# Mutating a minibinder against an Apibacter DUF4286 protein

The target is a DUF4286 domain-containing protein from Apibacter.

Target sequence: MIIYSESFHVEYLVEKEWMIWVKNTLIPEIYKVQKFTKVIFSKVISHTDESGCTYSLQYYTNSKKDLEDYYNNHSDKFARLLFDKFGTKILSFKTELELIESFEF

Starting binder: SNKGAKITRVIMPVYEPKDQEEYERIIRGLRSLFLAALSSEENKEELKREVEAAIERLRRSPYLSEEAKAELREILRRVFGDEVEEIPLRVKRH

Predicted complex (target, then binder):
């Protein structure tokens, strides 16, 4: 299991609009790509600053090939859409994680 | 083992500020991302202090400073390790 994680710094002035865009545009488009089995959208609550909040999108896939196909065919489109709409008021980075184990409580 | 419990890849877009105001906004947002990443790491208080000091120097730097760009790359390596990839934003503009 691979987790493709995006972390976002979102300035407060664009937070509401960005949240709407994530739910109404990004997530539906990610679903259409059919490369991921689960997406977790969360807000980082352990750290904030005066200019904005940090959010995380974690995409789950069992296939490194599907993740590579996403990079090659789709991720630049989503990066462009984000930048065209929000510019540098939203900054991000991406990490790739191998899931070792998950627990249900 | 062919897979480990670690970050195997980090991708950071290259943000190119148009002016000093945008640069300072970018630096402020990156500070937030770095400190959030470190908040899940135990025993990293010295690194957090070093990151804060480096961010303060970056905030005061001119937005075209090559020294500031080099320091930012070093912070990325300190926070995320040697597996960091910086890539240009390859999205075409409309």
């Amino acid at each position: 299991m691979i987790i493709y994680s995006e972390s976002f710094h979102v300035e407060y002035l664009v937070e509401k609009e960005w949240m709407i865009w994530v739910k109404n545009t990004l997530i539906p488009e990610i679903y259409k790509v059919q490369k991921f089995t689960k997406v977790i959208f969360s807000k980082v609550i352990s750290h904030t600053d005066e200019s904005g909040c940090t959010y995380s999108l974690q995409y789950y896939t069992n296939s490194k090939k599907d993740l590579e196909d996403y990079y090659n065919n789709h991720s630049d489109k989503f990066a462009r859409l984000l930048f065209d709409k929000f510019g540098t008021k939203i900054l991000s980075f991406k990490t790739e994680l191998e899931l070792i184990e998950s627990f249900e409580f | 083992s062919n897979k480990g419990a670690k970050i195997t890849r980090v991708i950071m877009p290259v943000y190119e500020p148009k002016d000093q105001e945008e640069y300072e906004r970018i630096i402020r947002g990156l500070r937030s991302l770095f400190l959030a990443a470190l908040s899940s790491e135990e025993n990293k208080e010295e690194l957090k202090r070093e990151v804060e000091a480096a961010i303060e120097r970056l905030r005061r730097s001119p937005y075209l400073s090559e020294e500031a760009k080099a320091e930012l790359r070093e912070i990325l390596r300190r926070v995320f390790g040697d597996e960091v990839e910086e890539i240009p934003l390859r999205v075409k503009r409309h």

Every structure and outcome here comes from computational prediction, not from laboratory measurement.

## Alanine 5 to leucine

This candidate is probably indistinguishable in predicted binding from the starting design, our reference. Ala5, on the binder's first strand, only grazes target Ile100. Leucine reaches target Leu97 and Leu99, a sensible hydrophobic match, but binder Leu30 loses contact with target Leu91. The reference stays.

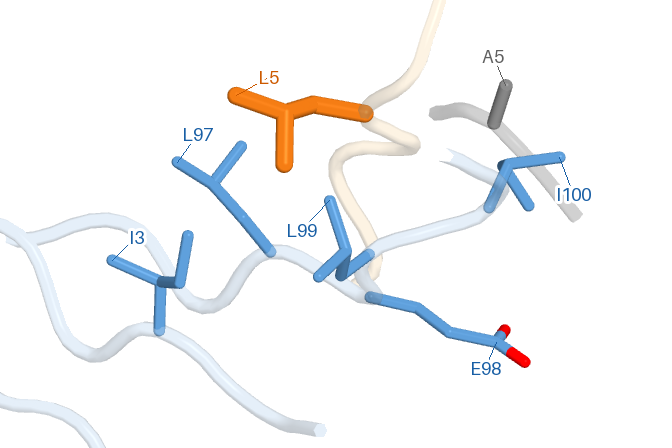
Alanine 5 to leucine near target Leu97, Leu99 and Ile100, with the old side chain gray, the new one orange and target residues blue. In every panel, a dashed line is a polar contact in that particular model; only those that persist from model to model count as bonds in the text.

## Tyrosine 15 to serine, leucine 35 to serine

This pair likely disfavors complex formation, and no reliable pose emerges. In the reference, binder Tyr15 rests against target Leu91 and hydrogen-bonds to the target's Ser92 backbone, while binder Leu35 just brushes target His47. Serine is probably too short to replace the ring, though either mutation could be responsible.

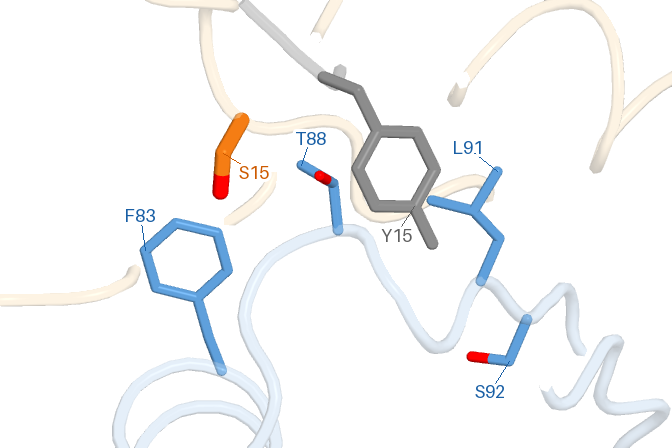
Tyrosine 15 to serine, with target Phe83, Thr88, Leu91 and Ser92.

## Glutamate 22 to tyrosine, arginine 25 to alanine

The predicted call for these first-helix mutations is sharply reduced binding. Binder Glu22 normally hydrogen-bonds to target Thr88, and binder Arg25 forms a salt bridge with target Glu11. Removing both charges plausibly unseats the helix, but the candidate has no dependable pose to inspect.

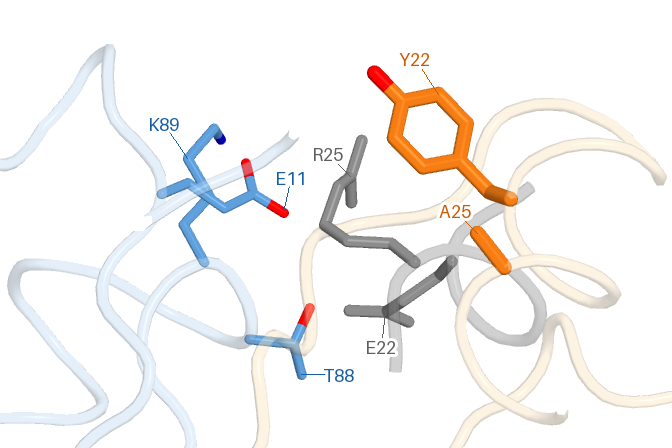
Glutamate 22 to tyrosine and arginine 25 to alanine, overlaid on the earlier pose beside target Glu11, Thr88 and Lys89.

## Alanine 5 to leucine, leucine 38 to isoleucine

With these two, modelled binding rises. Binder Leu5 again meets target Leu97 and Leu99, while position 38, in the first helix, makes no steady target contact with either side chain. Since Leu5 alone changes little, the gain seems to need Ile38, perhaps through the helix's internal packing. This becomes the reference.

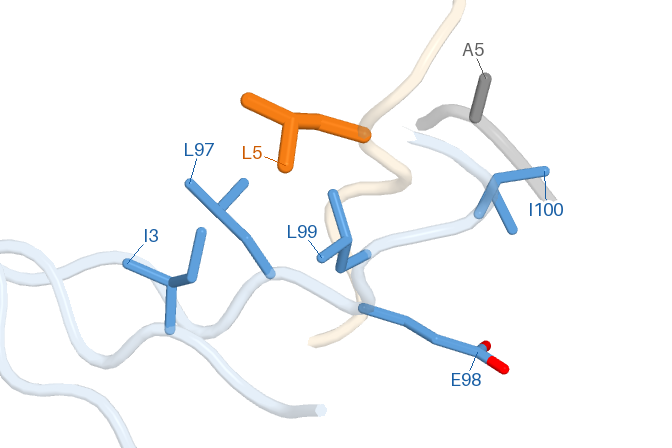
Alanine 5 to leucine, with target Leu97, Leu99 and Ile100.

## Lysine 48 to glutamate, lysine 69 to leucine, proline 88 to valine

After these mutations, the binder is expected to hold on about as tightly as the reference. They sit in its second helix, third helix and second strand, respectively, and none steadily touches the target before or after. They are not kept.

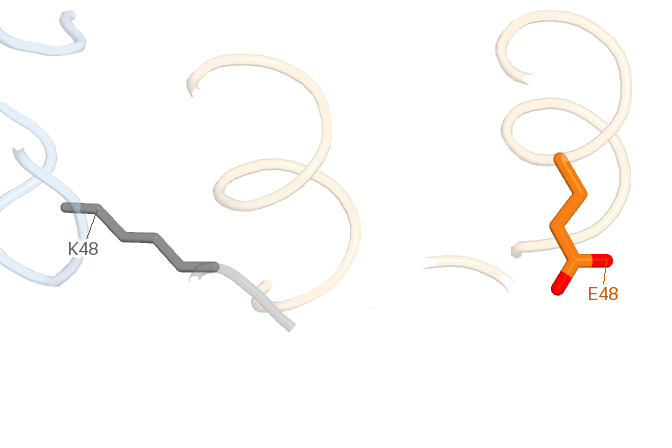
Lysine 48 to glutamate, with no target residue close enough to draw.

## Isoleucine 11 to methionine, glutamate 22 to proline

This candidate is predicted to be far looser than the reference, with no trustworthy pose. Binder Ile11 leans on target Tyr71 and pairs its backbone with target Lys94. Methionine is more flexible and less suited to a strand. Proline removes binder Glu22's hydrogen bond to target Thr88 and may distort the helix. Either could contribute.

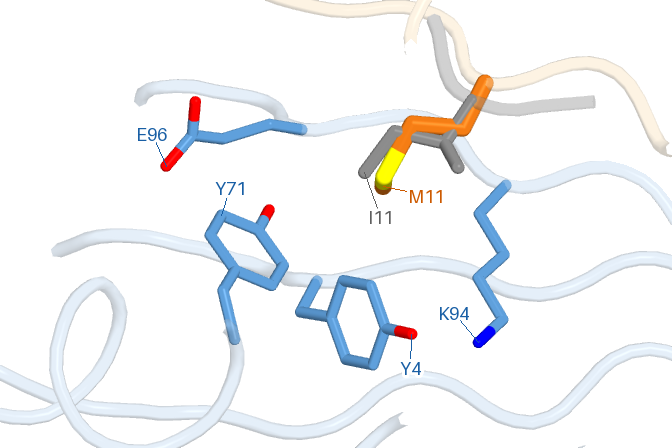
Isoleucine 11 to methionine, with target Tyr4, Tyr71, Lys94 and Glu96.

## Serine 32 to histidine, proline 88 to glutamate

Together these likely favor complex formation, giving a new reference. Binder Ser32 hydrogen-bonds to target His9 and His47; histidine gives up those bonds but still lies against target His9 and Asp49. Binder position 88 has no steady target contact either way, so the contacts don't explain the gain.

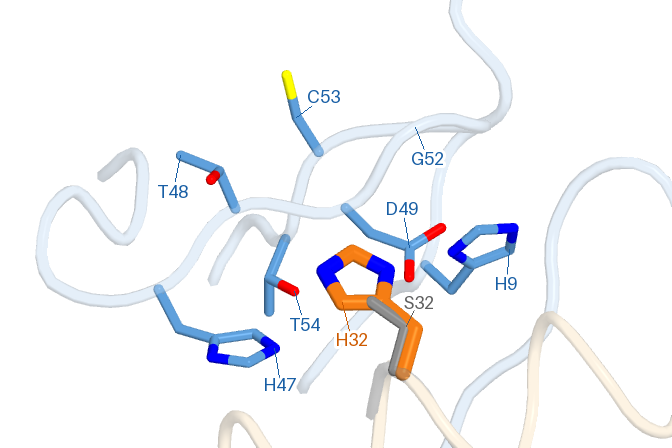
Serine 32 to histidine, with target His9, His47 and Asp49.

## Arginine 9 to lysine, arginine 25 to glutamate, glycine 29 to phenylalanine

The prediction here is much weaker binding. Binder Lys9 keeps the backbone pairing with target Glu96 but loses arginine's salt bridge to it. Binder Glu25 puts a negative charge beside target Glu11, turning attraction into likely repulsion. Binder Phe29 adds packing against target His9, Leu91 and Ser92, but its bulk may crowd the helix. The charge reversal is a plausible culprit, though it isn't isolated.

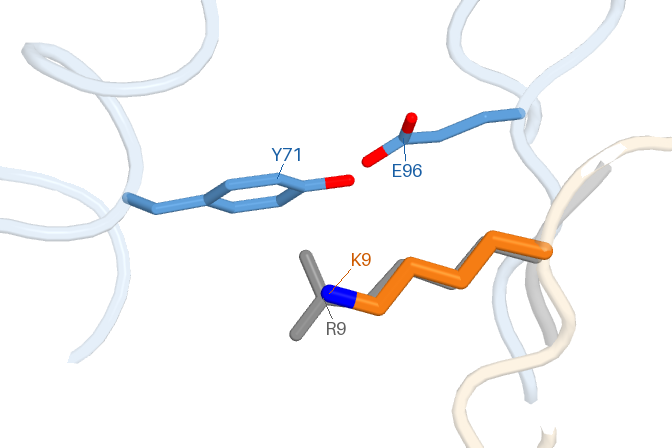
Arginine 9 to lysine, with target Tyr71 and Glu96.

## Isoleucine 7 to phenylalanine, tyrosine 15 to arginine

With this pair, modelled binding drops steeply and the pose becomes uncertain. In the reference, binder Ile7 fits against target Thr95 and Leu97, and binder Tyr15 against target Phe83, Thr88 and Leu91. Phenylalanine may fit the first site poorly, while arginine brings charge to the largely nonpolar second.

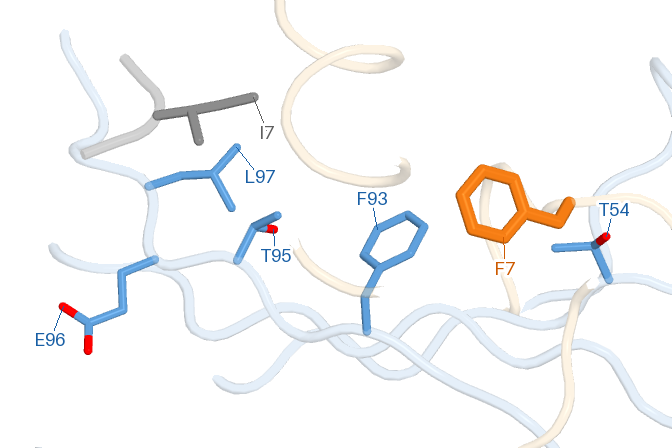
Isoleucine 7 to phenylalanine, overlaid on the earlier pose near target Phe93, Thr95 and Leu97.

## Isoleucine 7 to proline, tyrosine 15 to glutamate, leucine 35 to glutamine

After these mutations, the binder is expected to hold on far more loosely, and it cannot be placed reliably. Proline suits a paired strand poorly and replaces the binder's contact with target Thr95 and Leu97. Glutamate and glutamine put polar groups where binder Tyr15 meets target Phe83 and Leu91, and binder Leu35 meets target His47. All could hurt.

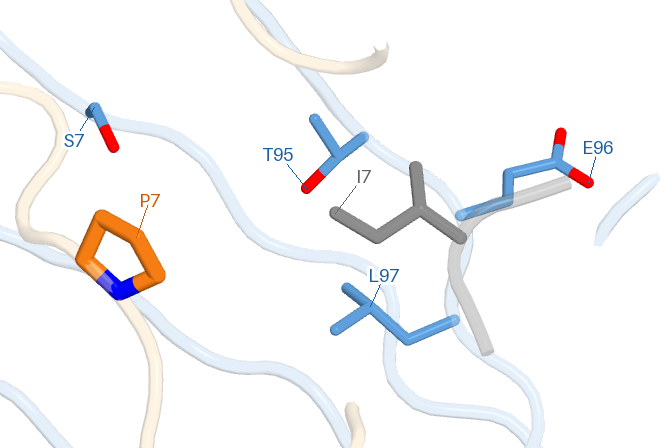
Isoleucine 7 to proline, overlaid on the earlier pose near target Thr95, Glu96 and Leu97.

## Threonine 8 to tyrosine, glutamate 22 to leucine, leucine 35 to asparagine

This candidate is predicted to be much looser than the reference, without a convincing pose. Binder Thr8 hydrogen-bonds to the target's Glu96 backbone through both main chain and side chain, an arrangement tyrosine probably cannot copy. Binder Leu22 has no side-chain group to hydrogen-bond with target Thr88, and binder Asn35 offers target His47 less nonpolar surface.

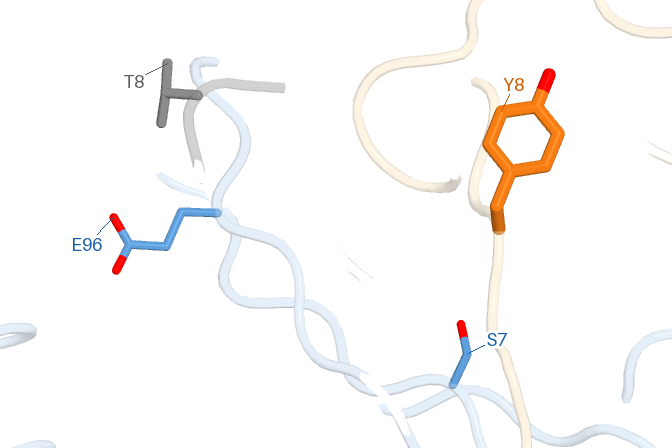
Threonine 8 to tyrosine, overlaid on the earlier pose near target Ser7 and Glu96.

## Histidine 32 to serine

This reversion likely favors complex formation and becomes the reference. Serine regains the hydrogen bonds to target His9 and His47 while staying against target Asp49, so a small hydroxyl seems to suit this polar spot better. It also suggests that binder Glu88, which stays, drove the earlier gain when it arrived with His32.

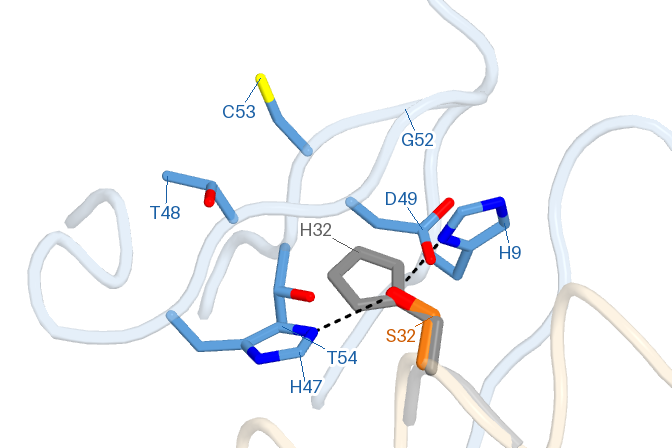
Histidine 32 to serine, with target His9, His47 and Asp49.

## Alanine 54 to arginine, tyrosine 63 to leucine, arginine 90 to lysine

The predicted call is enhanced binding, and all three carry forward. On the binder's second strand, Arg90 hardly reaches target Asp76 in the reference, whereas lysine forms a salt bridge. Binder Glu88 also gains a hydrogen bond to target Tyr71. Binder positions 54 (second helix) and 63 (a loop) make no steady target contact, but indirect effects from them can't be excluded.

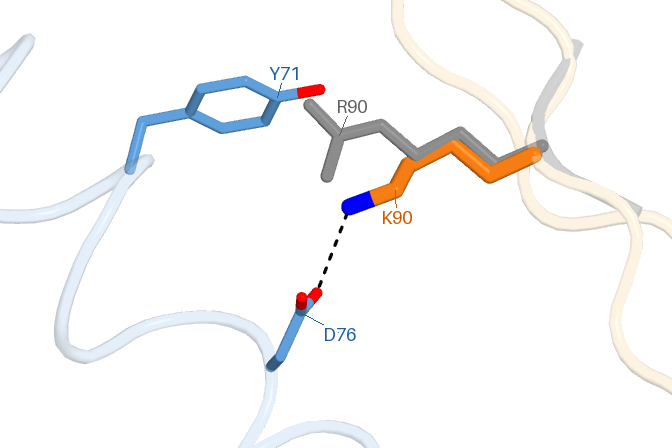
Arginine 90 to lysine, with target Tyr71 and Asp76.

## Isoleucine 7 to tyrosine, arginine 25 to threonine, glutamate 88 to leucine

With these three, modelled binding falls heavily and no clear pose remains. Tyrosine may be too bulky for binder Ile7's place against target Thr95 and Leu97. Threonine cannot reproduce binder Arg25's salt bridge to target Glu11, nor leucine binder Glu88's hydrogen bond to target Tyr71. Their separate costs are unknown.

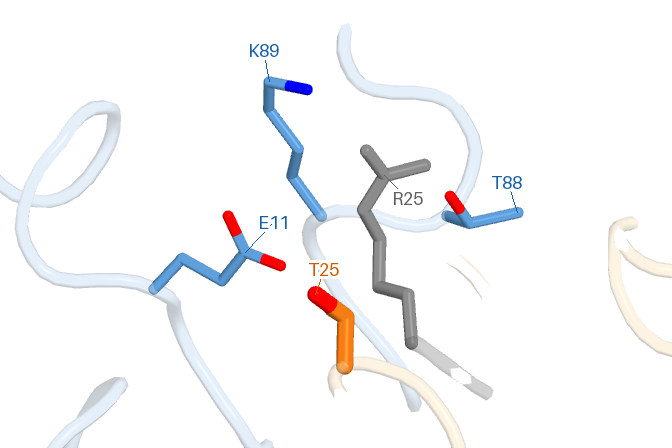
Arginine 25 to threonine, with target Glu11, Thr88 and Lys89.

## Leucine 5 to arginine, lysine 6 to arginine, threonine 8 to serine

After these mutations, the binder is expected to hold on more loosely than the reference. Its strand still pairs with target Glu96 and Glu98, and its Ser8 keeps threonine's hydrogen bonds. However, binder Arg5 loses the contact with target Leu99, and binder Arg6 loses that with target Ile100. Poorer nonpolar packing may contribute, as may serine's weaker strand preference.

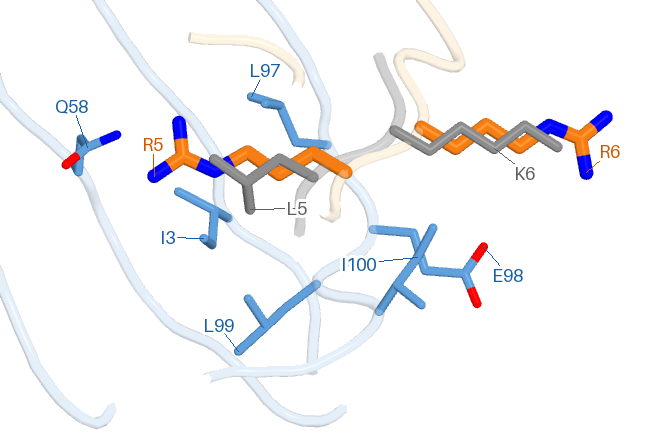
Leucine 5 to arginine and lysine 6 to arginine, with target Leu97, Glu98, Leu99 and Ile100.

## Isoleucine 11 to valine, lysine 90 to alanine

This candidate's predicted binding is probably indistinguishable from that of the reference, which stays. Binder Val11 preserves the backbone pairing with target Lys94 but no longer reaches target Tyr71. Binder Ala90 loses the salt bridge to target Asp76, and binder Glu88 loses its bond to target Tyr71. These contacts therefore look dispensable, which cautions against crediting Lys90 for the earlier gain.

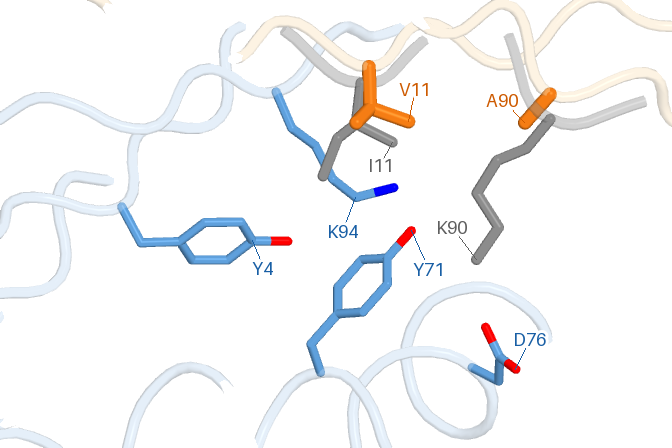
Isoleucine 11 to valine and lysine 90 to alanine, with target Tyr71, Asp76 and Lys94.

## The final design and what the target wants

The best design carries Leu5, Ile38, Arg54, Leu63, Glu88 and Lys90. It is predicted to bind far better than the start, with a confidently modelled interface.

Final binder: SNKGLKITRVIMPVYEPKDQEEYERIIRGLRSLFLAAISSEENKEELKREVEARIERLRRSPLLSEEAKAELREILRRVFGDEVEEIELKVKRH

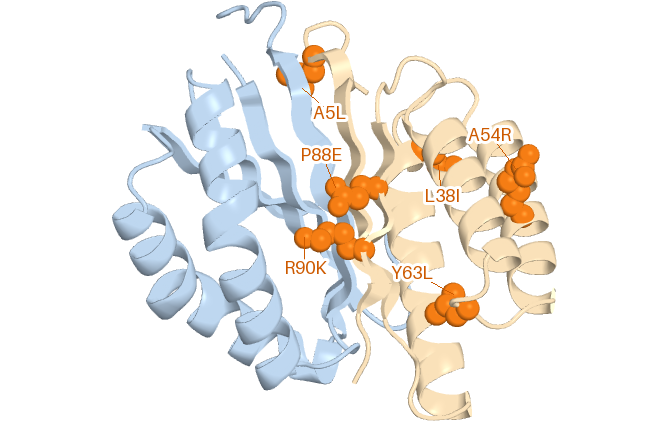
The final complex, with the target pale blue, the binder pale orange and side chains that differ from the start as orange spheres.

The predictions favor a binder strand paired with the target's backbone at Lys94, Glu96 and Glu98. Along that strand, they favor isoleucine at binder position 7, a small hydroxyl side chain at 8, isoleucine or valine at 11 and tyrosine at 15, facing target Phe83 and Leu91.

On the binder's first helix, the favored residues are Glu22 for target Thr88, Arg25 for target Glu11, Ser32 for target His9 and His47, and Leu35 against target His47. Binder Leu33, never varied, lies across target Phe8, Leu91 and Phe93. Binder Ile38 and Glu88 also seem worth keeping, although direct contacts don't account for their benefit.

The predictions argue against aromatic rings or proline at binder position 7, charge at 5 or 15, short polar replacements at 35, and removing the charges at 22 and 25. Those warnings all come from combined mutations, so each individual one is an inference.